# Antibody Fv mutations against the OCT domain of Obg

The binder, an antibody Fv, covered a helical face and the neighbouring strands and loops of the OCT domain of the GTPase Obg from Anoxybacillus flavithermus. This surface mixed hydrophobic and charged side chains. All complexes were modelled, so every binding outcome was a prediction rather than a measurement.

Target sequence: KLEKEEAPFHITRDDDGTFILSGEKIEKLFKMTDFSREESVRRFARQLRSLGVDDALRARGAKDGDIVKLLNYEFEFVD

Starting Fv: VH: QVQLQQSGPELVRPGVSVKISCKGSGYFFAQNSMHWVKQSHAESLEWIGVINPILFRTNYNQKFKDKATMTVDISSSTAYLELARLTSEDSAIYYCARSNVALRSLDYWGQGTLVTVSS VL: DIVMTQTPKFLLVSAGDKVTITCKASQSVDNYLTWYQQKPGQSPKLLIYYANKRYAGVPDRFTGSGYGTDFTFTISTVQAEDLAVYFCQQRESRDRTFGGGTKVEIK

This is the structural model for those sequences.
């Protein structure tokens, strides 16, 4: 039985070593998040954990302090 | 302009807890991780930990994992450091410092909060 | 943990002198090495990042060099206002270790 292989996100790296997080689903989740509201941010965080974003970044070699970019935002990878 | 404003000095007795605040302004608070640093004397800086406001991820220096708890309140753009079961060894100045991840460095620091634990 | 050994601990110099401070890491930190300045009564300020890049507004007299385990911070012509404690910090590993600091005083 083949599940849809459409990944909910993709990880690429630019020349500076920044991890670029992209994909229709994860970008939609990010855009739907109100980052001024605590509960909205907590929901976004749970959704990223459920999708395995941390594990995927780690598998691609991300270490504490590396740069992760999603759309126009850059943030610190915290392992 | 970026500013980190910390709560005022604390004079407390051994065994109690304190909670230090650090209010960020002049930038998008949730975009930058916040670090906490302990200064016991002029030539002693120790990294306590980091909190990522977007993901609510924390990482602590092992020395402080049973002492310190970092939290954030996104709606008020404020980071907190709670120190538990204080002893005289916890007397120090505590700084919050904003991470500039592109520079792998702490580009703005709060003014420091002096914690004095008296017997 | 990566140990950062910073030397010397103390320098007493005259205005115009060259100041050289070193940090040695117990294992490679690549170029993820930062230098901070802390003047009396103030919080630390970022001077040099990625071992050798000056932060905005930092005067040319402050330079850094090194890669791997051996790093050098130099003030080419020290001025009275450079009286401070200087710290290195590594950001390669999760422990984000600071060096022990170097107090620079001006005669």
């Amino acid at each position: 039985k083949l599940e849809k292989e459409e990944a909910p996100f993709h990880i690429t790296r630019d020349d500076d070593g920044t991890f670029i997080l992209s994909g229709e689903k994860i970008e939609k989740l990010f855009k739907m998040t109100d980052f001024s509201r605590e509960e909205s941010v907590r929901r976004f965080a749970r959704q990223l954990r459920s999708l395995g974003v941390d594990d995927a970044l780690r598998a691609r070699g991300a270490k504490d302090g590396d740069i992760v970019k999603l759309l126009n935002y850059e943030f610190e990878f915290v392992d | 302009q970026v500013q980190l404003q910390q709560s005022g000095p604390e004079l407390v007795r051994p065994g109690v807890s304190v909670k230090i605040s650090c209010k960020g302004s002049g930038y998008f608070f949730a975009q930058n991780s916040m670090h906490w640093v302990k200064q016991s004397h002029a030539e002693s800086l120790e990294w306590i930990g980091v909190i990522n406001p977007i993901l609510f991820r924390t990482n602590y220096n092992q020395k402080f994992k049973d002492k310190a708890t970092m939290t954030v309140d996104i709606s008020s753009s404020t980071a907190y450091l709670e120190l538990a079961r204080l002893t005289s060894e916890d007397s120090a100045i505590y700084y919050c410092a904003r991470s500039n991840v592109a520079l792998r460095s702490l580009d703005y620091w709060g003014q420091g909060t002096l914690v004095t634990v008296s017997s | 943990d990566i140990v950062m050994t910073q030397t010397p601990k103390f320098l007493l110099v005259s205005a115009g002198d060259k100041v050289t401070i070193t940090c040695k890491a117990s294992q490679s930190v690549d170029n993820y090495l930062t230098w901070y300045q802390q003047k009396p009564g103030q919080s630390p300020k970022l001077l040099i990042y990625y071992a050798n890049k000056r932060y905005a507004g930092v005067p040319d007299r402050f330079t850094g060099s090194g890669y791997g385990t051996d790093f050098t911070f130099t003030i080419s012509t020290v001025q009275a206002e450079d009286l401070a404690v200087y710290f290195c910090q590594q950001r390669e590993s999760r422990d984000r270790t600071f060096g022990g600091g170097t107090k620079v005083e001006i005669k």

Binder residues are marked HC (heavy chain) or LC (light chain), and all unmarked residues belong to the target. Numbering is sequential along each chain rather than following an antibody scheme. Each mutant was made from, and compared with, the best design so far, called the working design.

## Mutant 1

Leucine went in place of HC Val101, which lay against Ile67, Phe75 and Glu76. The mutation was predicted to be deleterious and was dropped. Leucine kept those contacts and added Glu74, but HC Arg57 lost its hydrogen bond to the Val78 backbone. The larger side chain may have shifted the fit.

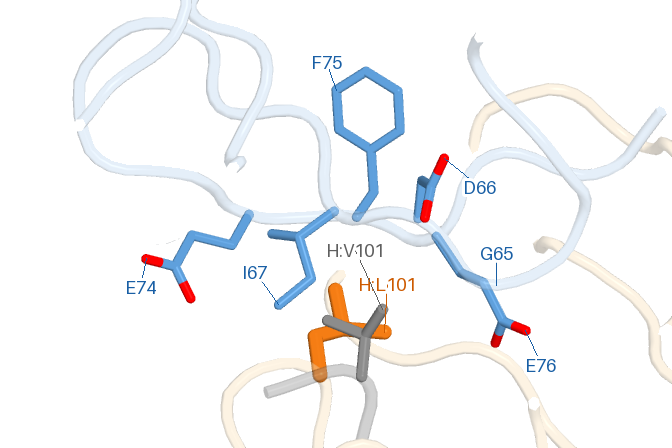
Leucine (orange) in place of HC Val101 (gray), with target Ile67, Glu74, Phe75 and Glu76 in blue. Only one of the repeated predictions is pictured each time, with dashes for its possible hydrogen bonds; the text goes by what most predictions agree on, which may be fewer bonds.

## Mutant 2

This mutant had lysine in place of HC Arg57, which formed a salt bridge with Asp54, sat near Arg58, and both touched Val78 and hydrogen-bonded its backbone. The change was predicted to be neutral and was not kept. Lysine preserved everything but the backbone bond, while HC Ser33 lost its bond to Glu76. The retained charge and packing probably sufficed.

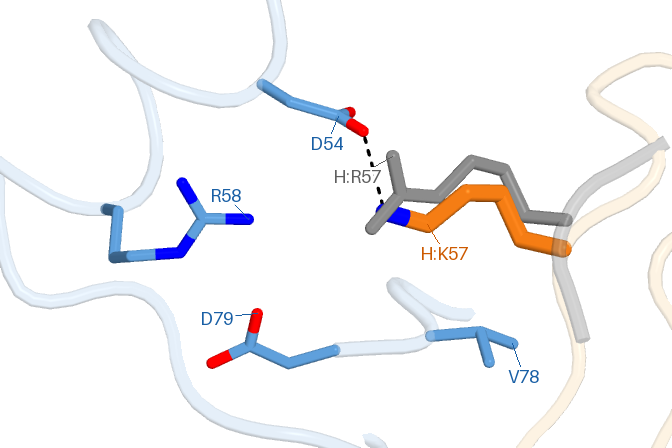
Lysine in place of HC Arg57, with Asp54, Arg58 and Val78.

## Mutant 3

Leucine was put in place of HC Ile54, which rested on Phe35 and Phe44. This was predicted to be beneficial, and the mutant became the working design. Leucine contacted Phe35 and Phe75, and framework residue HC Ile74 gained packing against Glu38. Branching farther from the backbone may have suited this aromatic cluster.

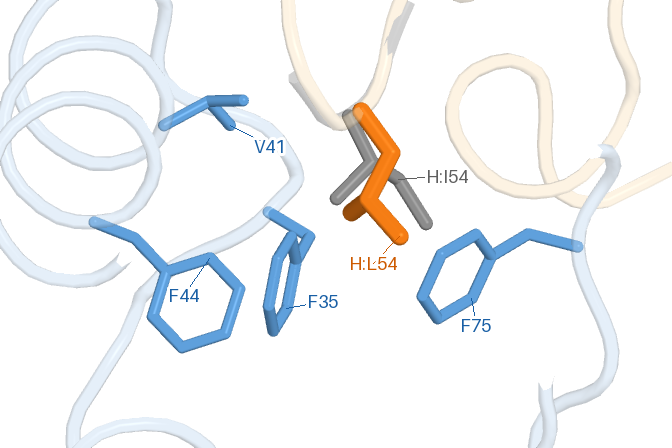
Leucine in place of HC Ile54, with Phe35, Phe44 and Phe75.

## Mutant 4

Arginine went in place of HC Leu55, which touched Leu48. Predicted to be severely damaging, it was discarded. The complex could not be modelled reliably, leaving the new contacts unknown, but a charge was probably costly beside a hydrophobic helix residue.

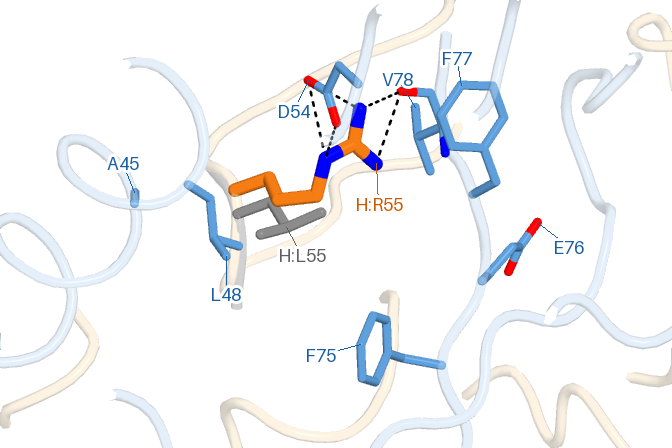
Arginine in place of HC Leu55, with Ala45, Leu48 and Phe75.

## Mutant 5

Three mutations came together: proline in place of HC Leu54, isoleucine in place of HC Phe56 and phenylalanine in place of LC Tyr50. HC Leu54 had contacted Phe35 and Phe75, HC Phe56 had covered Glu38, Val41 and Arg42, and LC Tyr50 had grazed Ile67. The set was predicted to be strongly deleterious and was dropped. No dependable binding arrangement emerged. Disrupted CDR-H2 packing was a plausible cause, though no single mutation could be blamed.

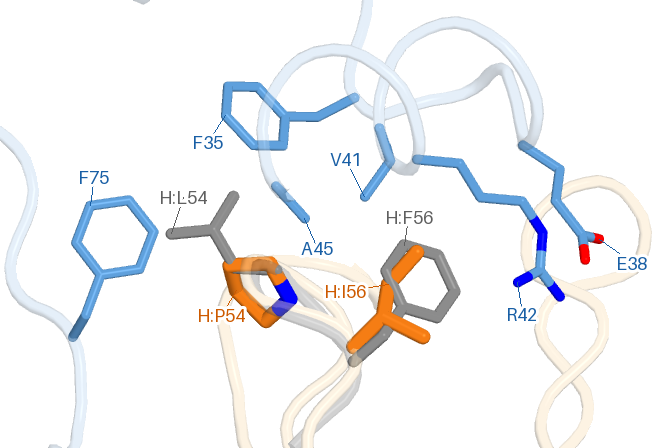
Proline and isoleucine in place of HC Leu54 and HC Phe56, with Phe35, Val41 and Arg42.

## Mutant 6

Arginine stood in place of HC His35, a hydrogen-bond partner of Glu76. It was predicted to be tolerated but was not carried forward. Arginine formed a salt bridge with Glu76 while LC Glu92 lost one with Lys63, so gain and loss may have cancelled.

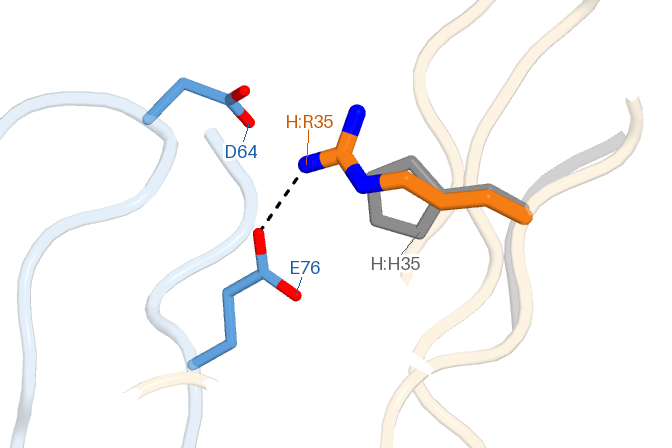
Arginine in place of HC His35, with Asp64 and Glu76.

## Mutant 7

Lysine again went in place of HC Arg57, which still engaged Asp54 and Val78 but now lay near Arg49 as well as Arg58. The mutation was predicted to be advantageous and joined the working design. Lysine kept the Asp54 salt bridge and Val78 packing, and the same two hydrogen bonds disappeared as in mutant 2. It remained near Arg58 but avoided Arg49, and relief of that extra repulsion may explain the different outcome.

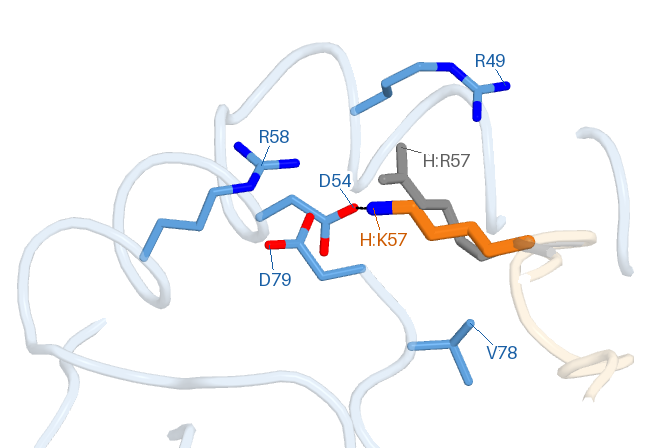
Lysine in place of HC Arg57, with Arg49, Asp54, Arg58 and Val78.

## Mutant 8

Tyrosine was put in place of HC Gln31, which touched Tyr73 and Phe75 and hydrogen-bonded the Glu74 backbone. This was predicted to be damaging, so glutamine stayed. Tyrosine lay against Phe35 and Tyr73, both of which HC Phe28 lost, and no longer reached Phe75. The ring may have been too bulky here.

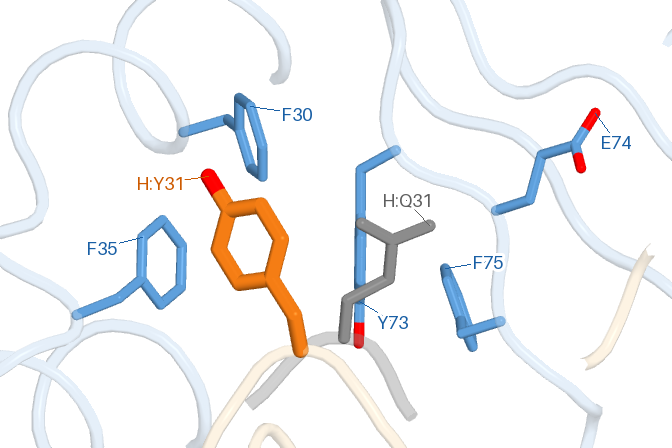
Tyrosine in place of HC Gln31, with Phe35, Tyr73 and Phe75.

## Mutant 9

This mutant carried histidine in place of HC Arg104, which formed a salt bridge with Asp66 and hydrogen-bonded the Gly65 backbone. It was predicted to be highly deleterious and was set aside. Histidine only packed against Ile67. Shorter and mostly uncharged, it probably could not serve this acidic stretch.

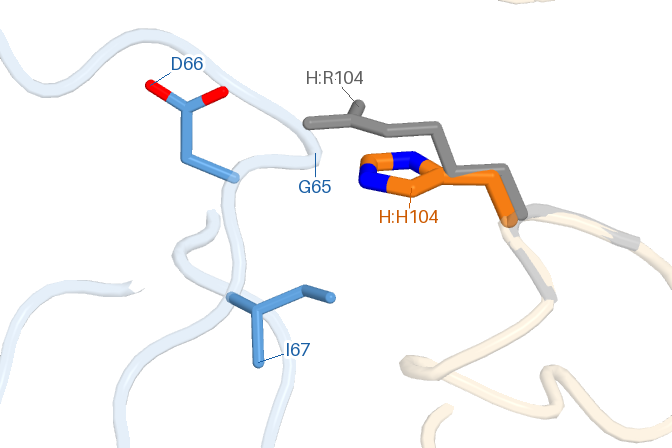
Histidine in place of HC Arg104, with Gly65, Asp66 and Ile67.

## Mutant 10

Serine went in place of HC Asn59, which packed against Asp64 and hydrogen-bonded to it. The change was predicted to be severely damaging and was rejected. Serine kept the bond without the packing, and HC Gln31 lost its hold on Glu74 and Phe75. These modest differences did not explain so large an effect.

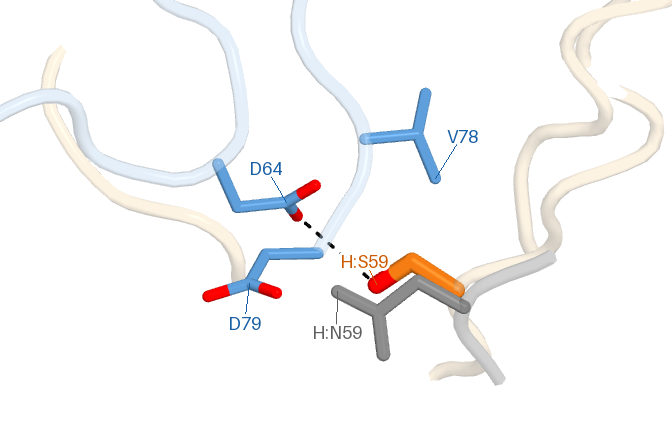
Serine in place of HC Asn59, with Asp64 and Val78.

## Mutant 11

Leucine stood in place of HC Gln31, which contacted Tyr73, Phe75 and the Glu74 backbone. Predicted to be neutral, it was not adopted. Leucine nestled among Phe30, Phe35, Tyr73 and Phe75, while HC Phe28 lost Phe35 and Tyr73. Its broader packing may have repaid that loss where tyrosine's had not.

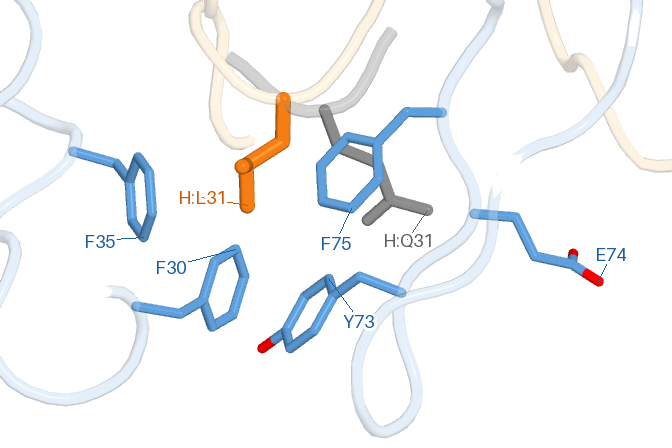
Leucine in place of HC Gln31, with Phe30, Phe35, Tyr73 and Phe75.

## Mutant 12

This mutant combined glycine in place of HC Gln31, leucine in place of HC Ser99 and arginine in place of HC Ala102. The glutamine had contacted Tyr73 through Phe75, the serine had hydrogen-bonded Glu76, and the alanine had brushed Ile67 and Glu74. The set was predicted to be tolerated, and the working design stood. Glycine made little contact, leucine lay against Glu76, and arginine formed salt bridges with Asp16 and Glu74. The new charge pairs may have offset the lost hydrogen bonds.

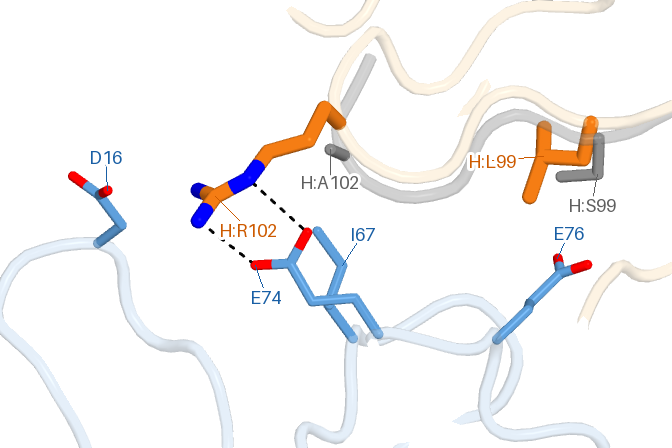
Arginine and leucine in place of HC Ala102 and HC Ser99, with Asp16, Glu74 and Glu76.

## Mutant 13

Glycine in place of HC Gln31 was combined with serine in place of both HC Asn52 and LC Arg91. The glutamine had contacted Tyr73 through Phe75, the asparagine had touched Val78 and bonded the Glu76 backbone, and the arginine had paired with Glu76. Together they were predicted to be beneficial, and all three entered the working design.

HC Gly31 only skimmed Glu74 and Phe75, HC Ser52 retained Val78, and LC Ser91 had no lasting contact. HC Ser33 regained its Glu76 bond and HC Arg104 added Gly65 packing and a bond to the Asp64 backbone, while HC Leu55 left Ala45 and Leu48. Smaller side chains may have let the loops resettle, but no one mutation could be credited.

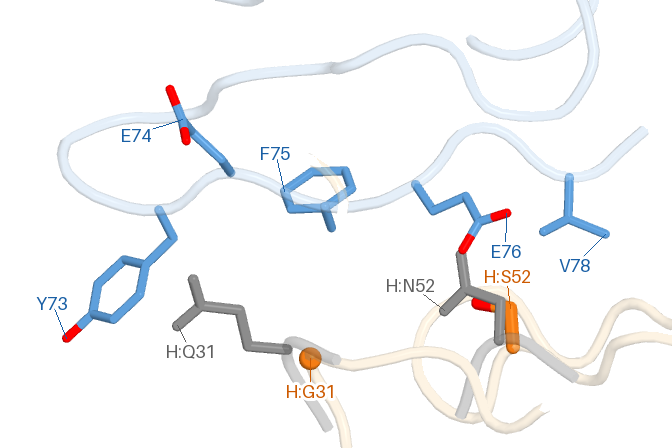
Glycine and serine in place of HC Gln31 and HC Asn52, with Glu74, Phe75, Glu76 and Val78.

## Mutant 14

CDR-H3 received isoleucine in place of HC Val101, valine in place of HC Ala102 and lysine in place of HC Arg104. HC Val101 had covered Ile67 and Glu74 through Glu76, HC Ala102 had grazed Ile67 and Glu74, and HC Arg104 had held Asp64 through Asp66. The combination was predicted to be strongly deleterious and was dropped. The first two positions kept their contacts, but lysine scarcely reached Asp64 and Gly65. Losing arginine's salt bridge and backbone bonds was the likeliest cause, although it was not isolated.

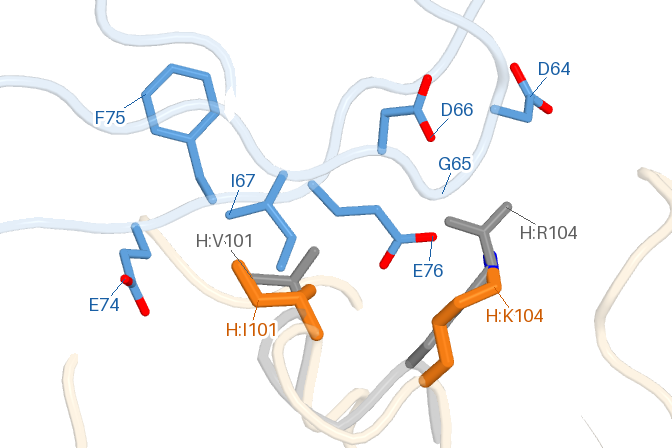
Isoleucine and lysine in place of HC Val101 and HC Arg104, with Asp64, Asp66 and Ile67.

## Mutant 15

This mutant had valine in place of HC Phe28, methionine in place of HC Leu54 and tyrosine in place of HC Lys57. The phenylalanine had touched Phe35 and Tyr73, the leucine Phe35, Phe44 and Phe75, and the lysine Val78. Predicted to be highly damaging, the set was discarded. The binder's placement was too uncertain to assign contacts, though poorer packing on the aromatic cluster may have contributed.

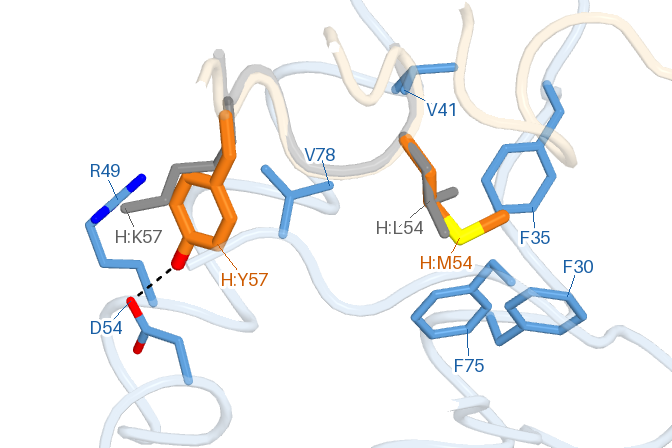
Methionine and tyrosine in place of HC Leu54 and HC Lys57, with Phe35, Phe75 and Val78.

## Mutant 16

Aspartate went in place of HC Asn59, a hydrogen-bond partner of Asp64. It was predicted to be deleterious, and asparagine remained. Aspartate touched Asp64 without bonding to it, and LC Arg94 lost its packing there. Repulsion between the two carboxylates was the likely cause.

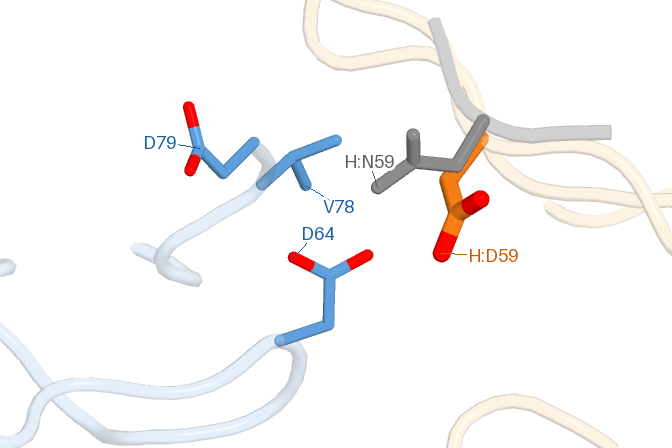
Aspartate in place of HC Asn59, with Asp64 and Asp79.

## Mutant 17

Tyrosine was put in place of HC Ser99, which hydrogen-bonded Glu76. The mutation was predicted to be neutral and was not retained. Tyrosine lay against Gly65 and Glu76 and bonded the Gly65 backbone, apparently an even exchange.

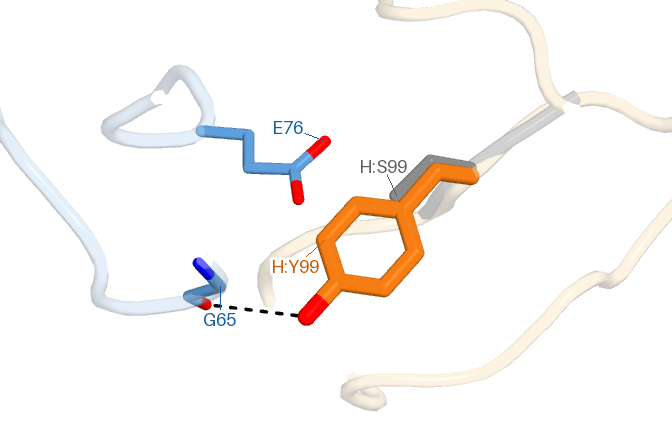
Tyrosine in place of HC Ser99, with Gly65 and Glu76.

## Mutant 18

Valine stood in place of HC Gly31, which lightly touched Glu74 and Phe75. This was predicted to be tolerated, and glycine stayed. Valine merely brushed those residues and Phe35, probably too lightly to matter.

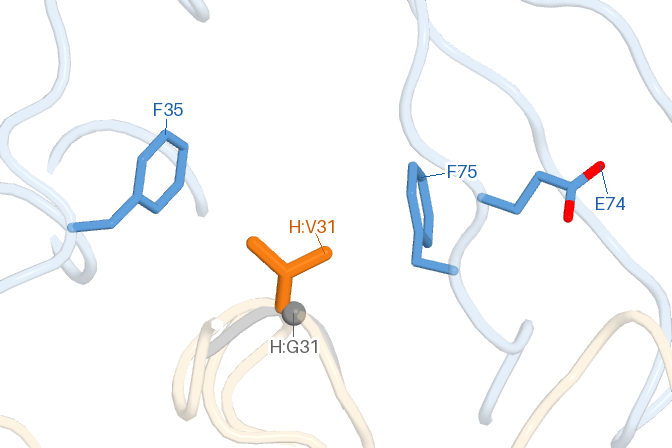
Valine in place of HC Gly31, with Phe35, Glu74 and Phe75.

## The final design

Mutant 13 was the best overall. Its five accumulated changes (HC Gly31, HC Ser52, HC Leu54, HC Lys57 and LC Ser91) were together predicted to be highly advantageous over the starting Fv, and its interface was modelled with confidence.

Final Fv: VH: QVQLQQSGPELVRPGVSVKISCKGSGYFFAGNSMHWVKQSHAESLEWIGVISPLLFKTNYNQKFKDKATMTVDISSSTAYLELARLTSEDSAIYYCARSNVALRSLDYWGQGTLVTVSS VL: DIVMTQTPKFLLVSAGDKVTITCKASQSVDNYLTWYQQKPGQSPKLLIYYANKRYAGVPDRFTGSGYGTDFTFTISTVQAEDLAVYFCQQSESRDRTFGGGTKVEIK

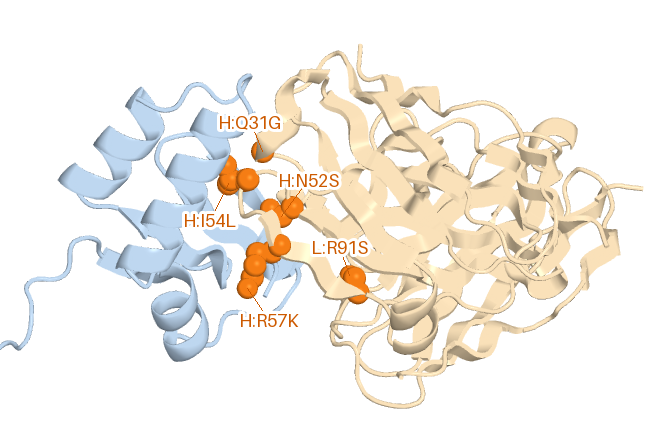
The whole final complex, with the target pale blue, the binder pale orange and side chains that differ from the start as orange spheres.

## What the predictions favored

On the target's hydrophobic face, the predictions favored leucine over isoleucine at HC 54, against Phe35, Phe44 and Phe75. HC Phe28 and HC Phe56 supplied flanking packing, though neither was changed alone. At HC 101, valine suited Ile67 and the Phe75 strand better than leucine.

The acidic region favored positive charge and hydrogen-bond donors: arginine at HC 104 for Asp66 and the adjacent backbone, and asparagine at HC 59 for Asp64. HC Ser33, HC Ser99 and LC Arg96 surrounded Glu76. Lysine was preferred at HC 57 only once HC Leu54 was present. HC 31 and HC 99 accepted varied side chains, and mutants with new salt bridges brought no net gain.

The predictions argued against arginine at HC 55, tyrosine at HC 31, serine or aspartate at HC 59, and giving up arginine at HC 104.